The starting design is a 117-residue nanobody (VHH) modelled against a bacterial histidine-containing phosphotransfer (HPt) domain protein. All structures and outcomes described here come from prediction rather than measurement, and may not reflect real binding.

Target sequence: MTLDDLIAFGANVDEGLSRCMNNETFYLRLVESLKGEKGFESLQTAIAAGDLDAAFEAAHALKGVLGNLSITPLYEPVSEITELLRVKQDANYPALVDAIMLKWNEFLAL

Starting nanobody: EVQLVESGGGLVQTGGSLRLSCTASGSLSSFFSMGWYRQVPGTQYELVAGISNKGITDYEDSVKGRFTISRDNAKNTLYLQMNSLKPEDTGMYYCAGVEPGSTDISWGQGTQVTVSS

Predicted starting complex, target first:
């Protein structure tokens, strides 16, 4: 993938580069490695099982990884579901996860 | 707030080896990314090697296969092993790091590496 692909996806590339010591190759290598992340599958499985504690742990870990790389279109909905899960607020978790997974599949195709 | 201190620079012959060390005043494991920059006099800083908190590494093309970045969390130390040194590797080498949630780079004061013909 390229920086232009990430910009078009909606990532805050300037911020992400800063977190990777202003080095494009290093940033892109770390972002490419994100495609191997298993936390999205874990979140989906936990929500399908109704296990809100496991869902929170998966979402919270994902939020950290996404924030470090400034992948804003994934970070924002993952941050939202993390806060809902933190307090176990009544919400349509399957719909929230479905929206996250659609965006994740778009990222995987970059 | 976190301070980085480099050591291990010096004068070495072409083909020789040096090992640079960088220690942190806080825990090294708290950095999201760390790396070694160098500056050849009168030129831009360039990232020579980087390492993420998950151990993913990247190297500038001219040092790939000769330099190895690593960290030892027990000793709270980041290393750069430099083998097969060339005069073109001469420069000031800086340890650098970025904490989670920050966009500011923490820099060391640098250590000089001089490679003689």
């Amino acid at each position: 993938m390229t920086l232009d692909d990430l910009i078009a996806f909606g990532a805050n590339v300037d911020e992400g580069l800063s977190r990777c010591m202003n080095n494009e190759t290093f940033y892109l290598r770390l972002v490419e490695s994100l495609k191997g992340e298993k936390g999205f599958e874990s979140l989906q499985t936990a929500i399908a099982a109704g296990d809100l504690d496991a869902a929170f742990e998966a979402a919270h870990a994902l939020k950290g990884v996404l924030g470090n790389l400034s992948i804003t279109p994934l970070y924002e909905p993952v941050s939202e579901i993390t806060e809902l899960l933190r307090v176990k607020q009544d919400a349509n978790y399957p719909a929230l996860v479905d929206a996250i997974m659609l965006k994740w599949n778009e990222f995987l195709a970059l | 707030e976190v301070q980085l201190v480099e050591s291990g620079g010096g004068l070495v012959q072409t083909g020789g080896s040096l090992r640079l060390s960088c220690t942190a005043s806080g825990s090294l494991s708290s950095f999201f990314s760390m790396g070694w920059y160098r500056q050849v006099p009168g030129t831009q800083y360039e990232l020579v090697a980087g390492i993420s908190n998950k151990g993913i590494t990247d190297y500038e093309d001219s040092v790939k296969g000769r330099f190895t970045i690593s960290r030892d969390n027990a000793k709270n130390t980041l290393y750069l092993q430099m083998n097969s040194l060339k005069p073109e590797d001469t420069g000031m080498y800086y340890c650098a790091g970025v904490e989670p949630g920050s966009t500011d780079i923490s820099w060391g004061q640098g250590t000089q590496v001089t490679v003689s013909s």

Residues are numbered sequentially along each chain, not by an antibody scheme. The nanobody covers a largely helical surface and an adjoining loop. In CDR1, Phe32 lies against target Arg19, Leu30 and Asn68. CDR2 meets target Phe26, Arg29 and Leu30, with binder Asp58 forming a salt bridge to Arg29. Framework residues Tyr37 and Leu47 contact Met21 in the target loop, while CDR3 reaches target Glu15, Ser18 and Arg19. Each mutant is built on the best design so far, called the baseline, and compared with it. All mutations are in the nanobody.

## Mutant 1: positions 56 and 101

If p.Ile56Leu/p.Gly101Asp is tested, it is expected to come out behind the baseline. In CDR2, Leu56 retains the contacts of isoleucine with target Arg29 and Leu30. In CDR3, Asp101 only grazes target Arg19, forming no salt bridge. Binder Asp58 loses target Thr25, but these small changes do not clearly explain the result.

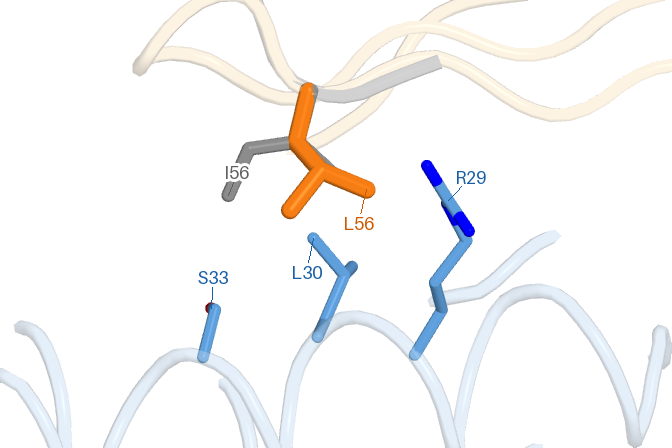
p.Ile56Leu near target Arg29, Leu30 and Ser33, with the old side chain gray, the new one orange and target residues blue. Throughout, dashed lines are the polar contacts of just the one model drawn; the text goes by what most predictions agree on, which may be fewer bonds.

## Mutant 2: positions 32 and 34

Set against the baseline, p.Phe32Thr/p.Met34Pro is predicted to bind far more weakly. The mutant cannot be placed reliably on the target. Threonine removes the ring that meets target Arg19, Leu30 and Asn68, while proline may distort the CDR1 backbone where methionine only brushed target Met21. Either could be responsible.

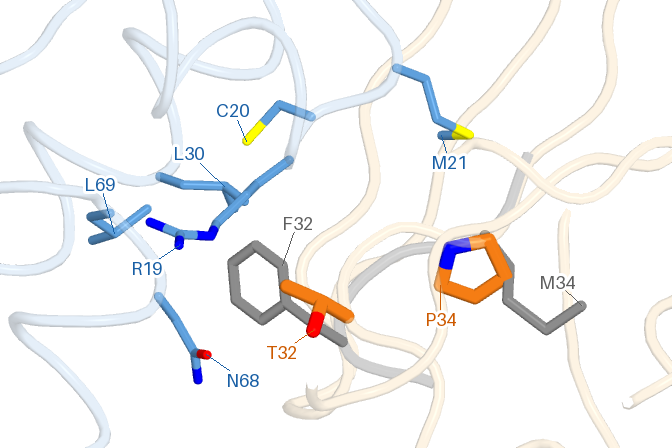
p.Phe32Thr/p.Met34Pro laid onto the baseline pose, near target Arg19, Met21, Leu30 and Asn68.

## Mutant 3: positions 50 and 54

The affinity of p.Gly50Phe/p.Lys54Leu is estimated to be far lower than that of the baseline. No dependable binding arrangement emerges. Binder Gly50 lies just within reach of target Met21 and Phe26, where a ring may not fit. Leucine also removes a positive charge near target Glu37, so the two CDR2 effects are confounded.

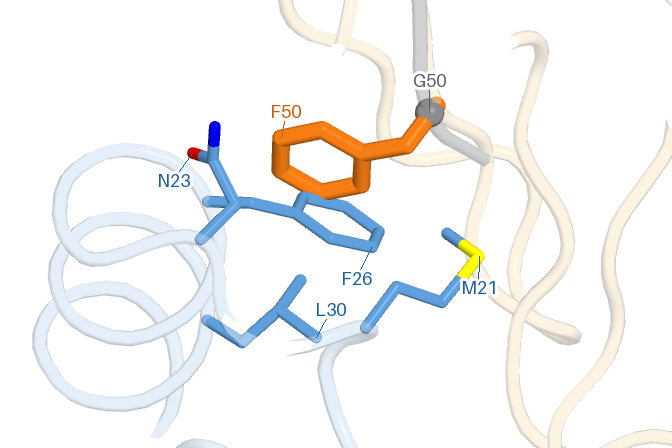
p.Gly50Phe laid onto the baseline pose, near target Met21, Asn23, Phe26 and Leu30.

## Mutant 4: position 52

For p.Ser52Asp, the predicted call is better than the baseline. Aspartate rests against target Leu30 in place of serine, while binder Phe32 loses Leu30 and binder Tyr37 loses its packing with target Met21. The contacts at this CDR2 position do not explain the gain. The mutation is carried forward.

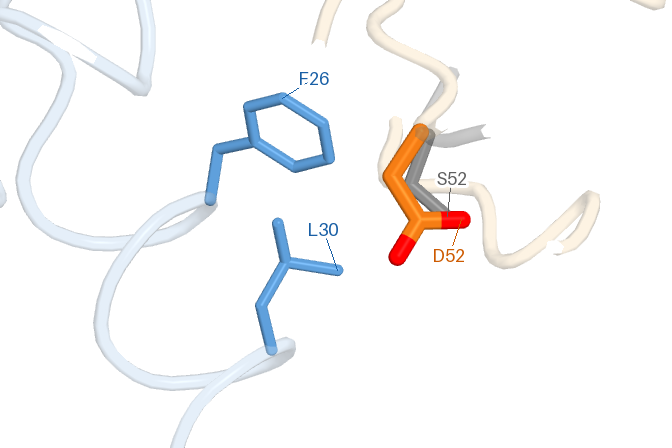
p.Ser52Asp beside target Phe26 and Leu30.

## Mutant 5: positions 32 and 54

Under p.Phe32Ser/p.Lys54Val, the interface is expected to become much weaker. The model finds no convincing placement. In the current baseline, Phe32 contacts target Arg19 and Asn68, and Lys54 forms a salt bridge with target Glu37. The shorter replacements remove both the aromatic surface and the charge, and their contributions cannot be separated.

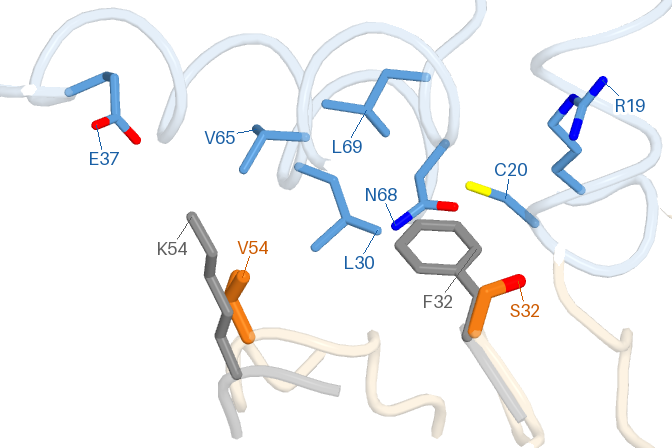
p.Phe32Ser/p.Lys54Val laid onto the baseline pose, near target Arg19, Glu37, Val65 and Asn68.

## Mutant 6: position 54

If p.Lys54Arg is tested, it should finish level with the baseline, according to the model. Arginine gives up the salt bridge to target Glu37, but hydrogen-bonds to target Ser33 and the Leu30 backbone and leans on target Val65. Binder Tyr37 regains packing with target Met21, and binder Thr103 loses target Glu15. These exchanges apparently balance, and lysine is retained.

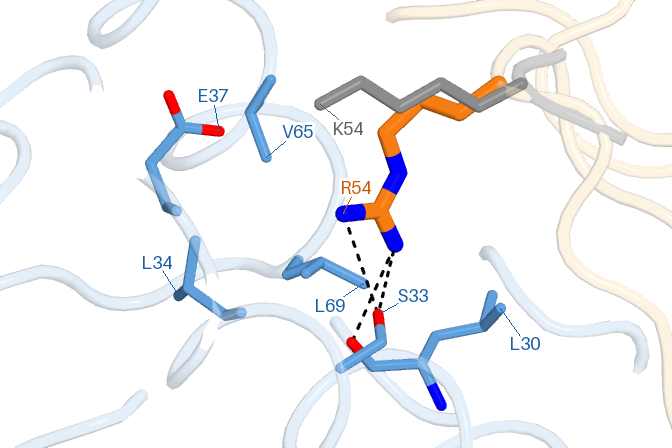
p.Lys54Arg among target Leu30, Ser33, Glu37 and Val65.

## Mutant 7: positions 35 and 51

Relative to the baseline, p.Gly35Tyr/p.Ile51Trp is predicted to bind much more weakly. The nanobody adopts a different pose. Whereas Gly35 in CDR1 skimmed target Met21, tyrosine lies against target Phe26 and Leu30. In CDR2, Trp51 makes no consistent contact, whereas isoleucine grazed Phe26. The added bulk may be incompatible with the original orientation.

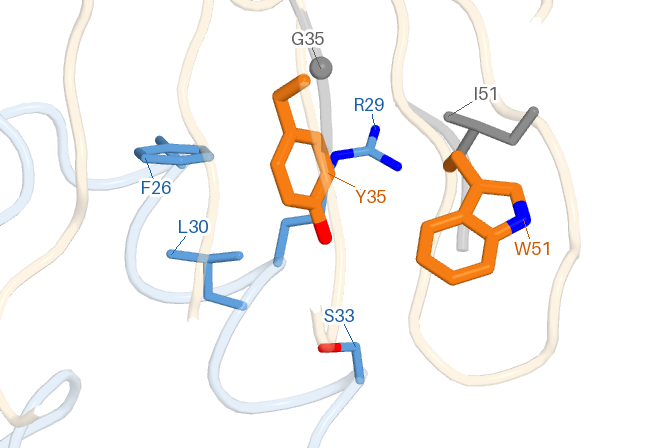
p.Gly35Tyr/p.Ile51Trp near target Phe26, Arg29, Leu30 and Ser33, with the old binder laid onto the new pose.

## Mutant 8: positions 55 and 58

The affinity of p.Gly55Leu/p.Asp58Tyr is estimated to be higher than that of the baseline. Binder Asp58 contacted target Phe26 and Arg29 and hydrogen-bonded to the Phe26 backbone. Tyrosine instead spreads across target Asn23, Thr25 and Phe26, hydrogen-bonding to Asn23. Binder Tyr37 gains packing with target Met21, and the backbone of binder Ser102 bonds to target Arg19.

The broad ring plausibly suits this patch, although Leu55, which like glycine has no stable target contact, could contribute indirectly. Both CDR2 mutations are carried forward.

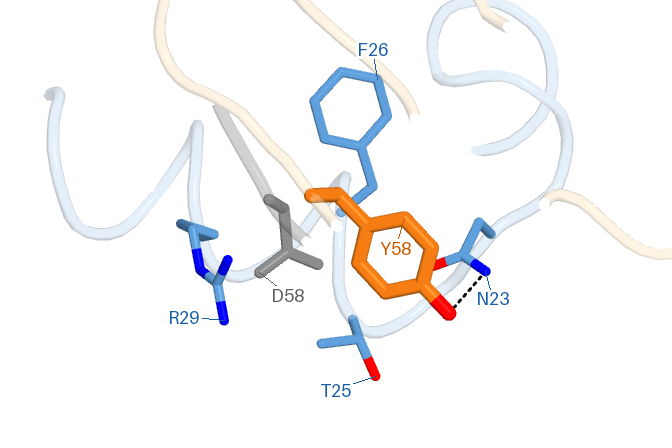
p.Asp58Tyr beside target Asn23, Thr25, Phe26 and Arg29.

## Mutant 9: position 54

For p.Lys54Gly, the computed call is worse than the baseline. The salt bridge to target Glu37 disappears, and glycine offers no replacement contact. Together with the tolerance of arginine, this suggests that the position benefits from a long, basic side chain able to reach the target.

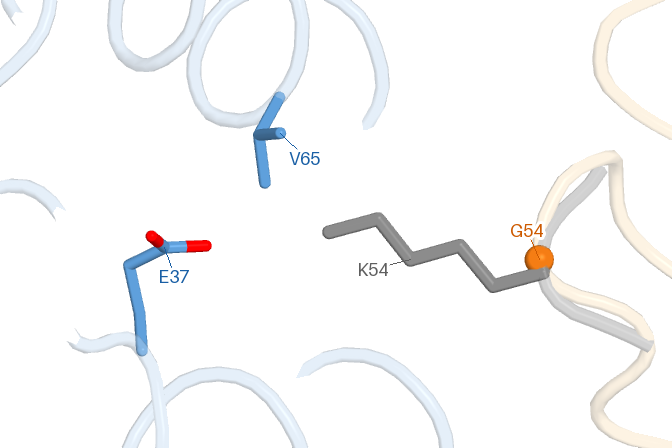
p.Lys54Gly near target Glu37 and Val65.

## Mutant 10: positions 33 and 100

Under p.Ser33Val/p.Pro100Gln, the interface is predicted to become stronger. In CDR1, serine hydrogen-bonded to the backbone of target Arg19 and touched Phe26; valine trades that bond for nonpolar contact with target Met21 while keeping Phe26. In CDR3, Gln100, like proline, only brushes target Asn68. Binder Lys64 no longer lies near the like-charged target Arg29, although the binder's Ser102 and Thr103 lose target Arg19 and Glu15, respectively.

Better hydrophobic fit is a plausible explanation, but neither mutation is tested alone. Both join the baseline.

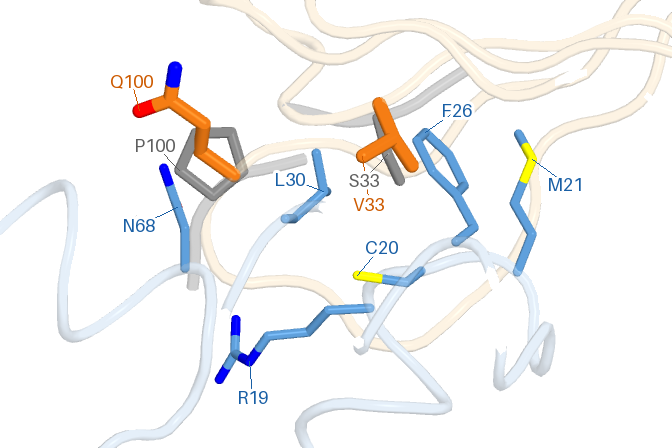
p.Ser33Val/p.Pro100Gln near target Arg19, Met21, Phe26 and Asn68.

## Mutant 11: positions 32 and 103

If p.Phe32Leu/p.Thr103Ala is tested, it is expected to fall far behind the baseline. Binder Phe32 now spans target Arg19, Cys20, Asn68 and Leu69, of which leucine retains only Asn68. Hydrophobicity alone may therefore be insufficient here, although alanine in CDR3 also loses most of threonine's contact with target Ser18.

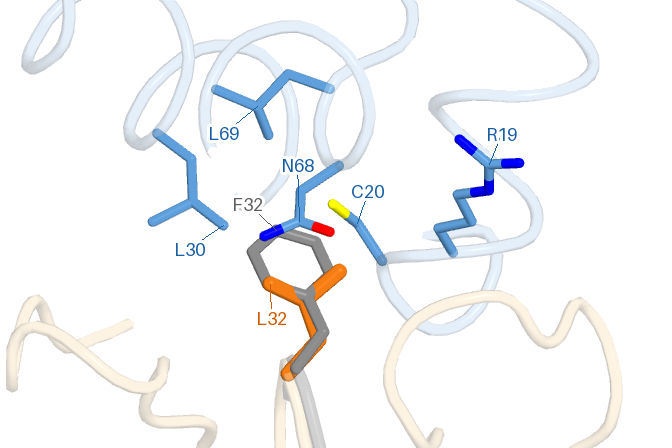
p.Phe32Leu among target Arg19, Cys20, Leu30, Asn68 and Leu69.

## Mutant 12: positions 33 and 58

Compared with the baseline, p.Val33Leu/p.Tyr58Phe is predicted to bind more weakly. Leu33 adds target Cys20 to valine's contacts, while Phe58 keeps the ring contacts but loses the hydrogen bond to target Asn23. CDR3 gains contacts with target Met21 and Arg19, yet binder Phe32 loses target Leu69. The larger leucine may displace its neighbour, though this mutant alone cannot establish that.

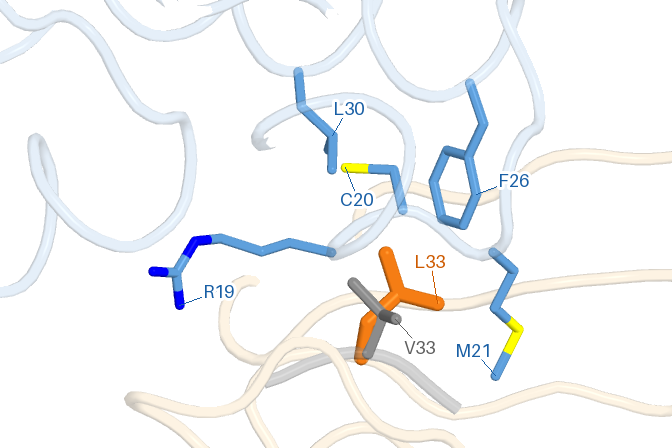
p.Val33Leu beside target Cys20, Met21, Phe26 and Leu30.

## Mutant 13: positions 56 and 57

The affinity of p.Ile56Phe/p.Thr57Trp is estimated to be lower than that of the baseline. Phe56 touches target Ser33 instead of Arg29 and Leu30. Trp57 preserves the backbone hydrogen bond to Arg29 and adds packing against it, and binder Ile105 gains target Met21. These additions may not compensate for losing the fit of isoleucine against the helix.

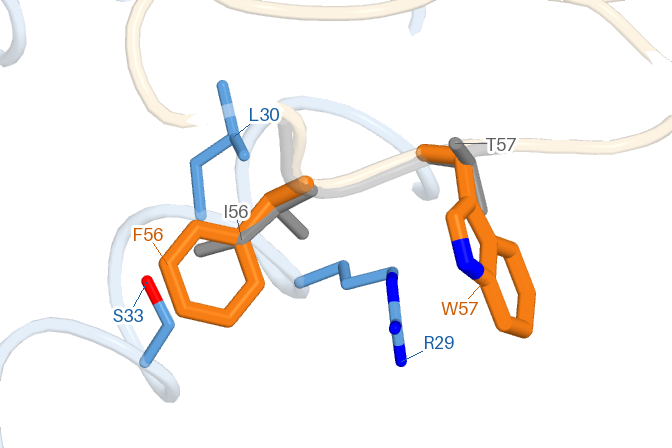
p.Ile56Phe/p.Thr57Trp near target Arg29, Leu30 and Ser33.

## Mutant 14: positions 32 and 58

For p.Phe32Val/p.Tyr58Phe, the predicted call is worse than the baseline. Val32 keeps target Asn68 but loses Arg19, Cys20 and Leu69, and Phe58 again lacks the bond to target Asn23. Binder Val33 gains target Cys20 and binder Gln100 hydrogen-bonds to Asn68, apparently without making up the deficit.

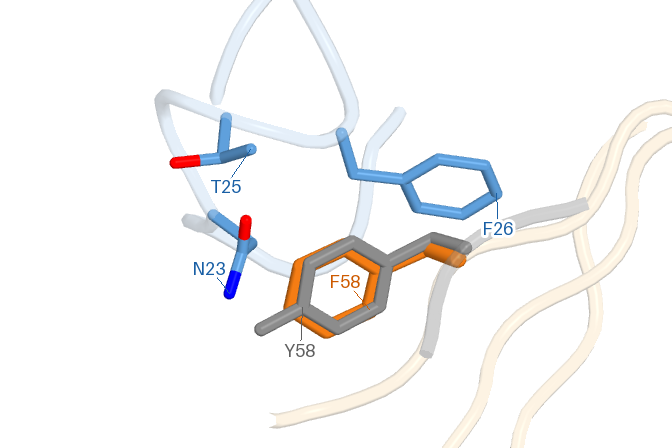
p.Tyr58Phe, paired with valine at position 32, beside target Asn23, Thr25 and Phe26.

## Mutant 15: positions 56 and 96

Under p.Ile56Trp/p.Ala96Phe, the modelled interface becomes much weaker. Trp56 exchanges target Arg29 and Leu30 for Ser33. In CDR3, Phe96 presses against target Met21, which alanine only grazed. Despite gains elsewhere, binder Val33 loses Met21, binder Tyr37 loses its bond to the Met21 backbone, and binder Phe32 loses target Cys20. Crowding around the target loop may compound the change at position 56.

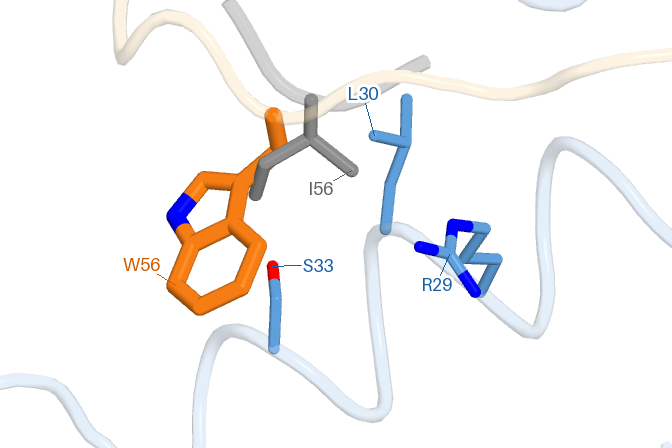
p.Ile56Trp near target Arg29, Leu30 and Ser33.

## Mutant 16: position 58

If p.Tyr58Phe is tested alone, it is predicted to come out about level with the baseline. The hydrogen bond to target Asn23 is lost, but the ring still covers Asn23, Thr25 and Phe26, so the hydroxyl appears dispensable. This points to p.Val33Leu and p.Phe32Val as the likely liabilities in mutants 12 and 14. Tyrosine is retained.

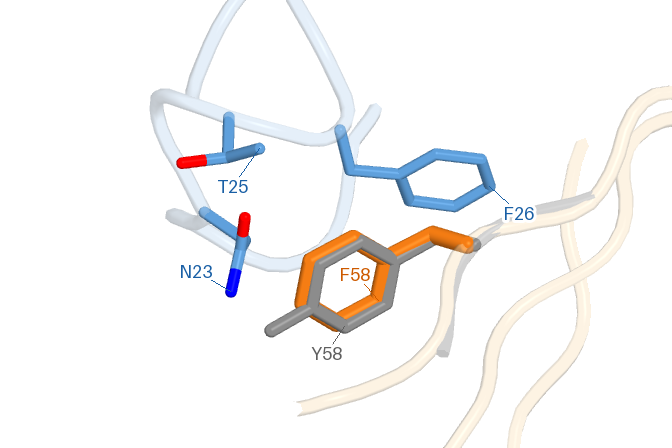
p.Tyr58Phe alone, beside target Asn23, Thr25 and Phe26.

## Mutant 17: positions 52 and 56

Against the baseline, p.Asp52Gly/p.Ile56Leu is expected to bind more weakly. Gly52 only skims target Phe26 and Leu30, whereas aspartate rested against Leu30. Leu56 again preserves contact with target Arg29 and Leu30. The loss at position 52 is the more visible change, but leucine also appears in the weaker-ranked mutant 1 and cannot be excluded.

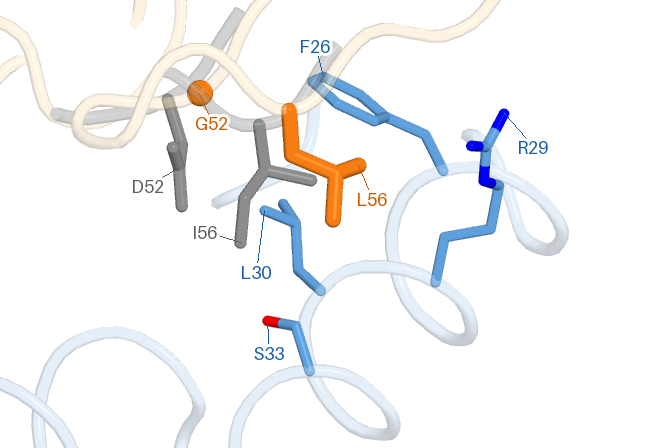
p.Asp52Gly/p.Ile56Leu near target Phe26, Arg29, Leu30 and Ser33.

## The resulting design

The best design is mutant 10, which carries p.Ser33Val/p.Ser52Asp/p.Gly55Leu/p.Asp58Tyr/p.Pro100Gln relative to the start. It is predicted to bind far better than the starting nanobody, and its interface is modelled with confidence.

Final nanobody: EVQLVESGGGLVQTGGSLRLSCTASGSLSSFFVMGWYRQVPGTQYELVAGIDNKLITYYEDSVKGRFTISRDNAKNTLYLQMNSLKPEDTGMYYCAGVEQGSTDISWGQGTQVTVSS

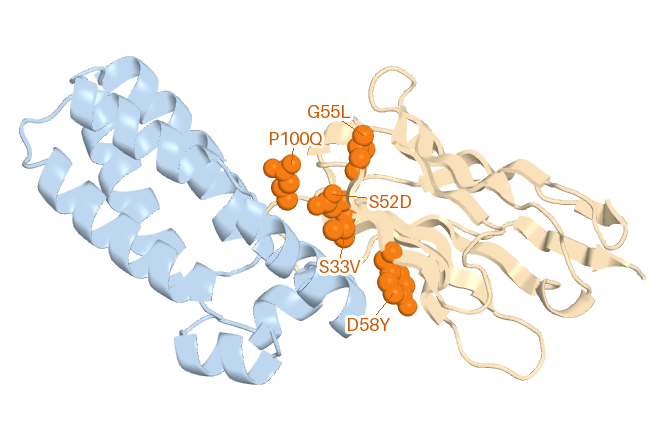
The final complex, with the target pale blue, the binder pale orange and side chains that differ from the start as orange spheres.

The predictions favor a binder that covers the target's Met21, Phe26 and Leu30 with closely fitting side chains. In CDR1, they favor phenylalanine at position 32, spanning target Arg19, Cys20, Asn68 and Leu69, and a compact valine at 33 against Met21 and Phe26. Framework Tyr37 and Leu47 complete the contact with the target loop, while Val98 and Thr103 in CDR3 meet target Arg19 and Ser18.

In CDR2, the preferred residues are aspartate at 52, lysine or arginine at 54, isoleucine at 56 against target Arg29 and Leu30, and tyrosine or phenylalanine at 58 over target Asn23, Thr25 and Phe26. The backbone at 57 supplies a hydrogen bond to Arg29.

The predictions disfavor smaller residues at 32, leucine at 33, removal of the basic side chain at 54, and large rings at 35, 50, 51, 56 or 96. Most of these cautions rest on paired mutations, so they apply more firmly to the combinations tested than to individual positions.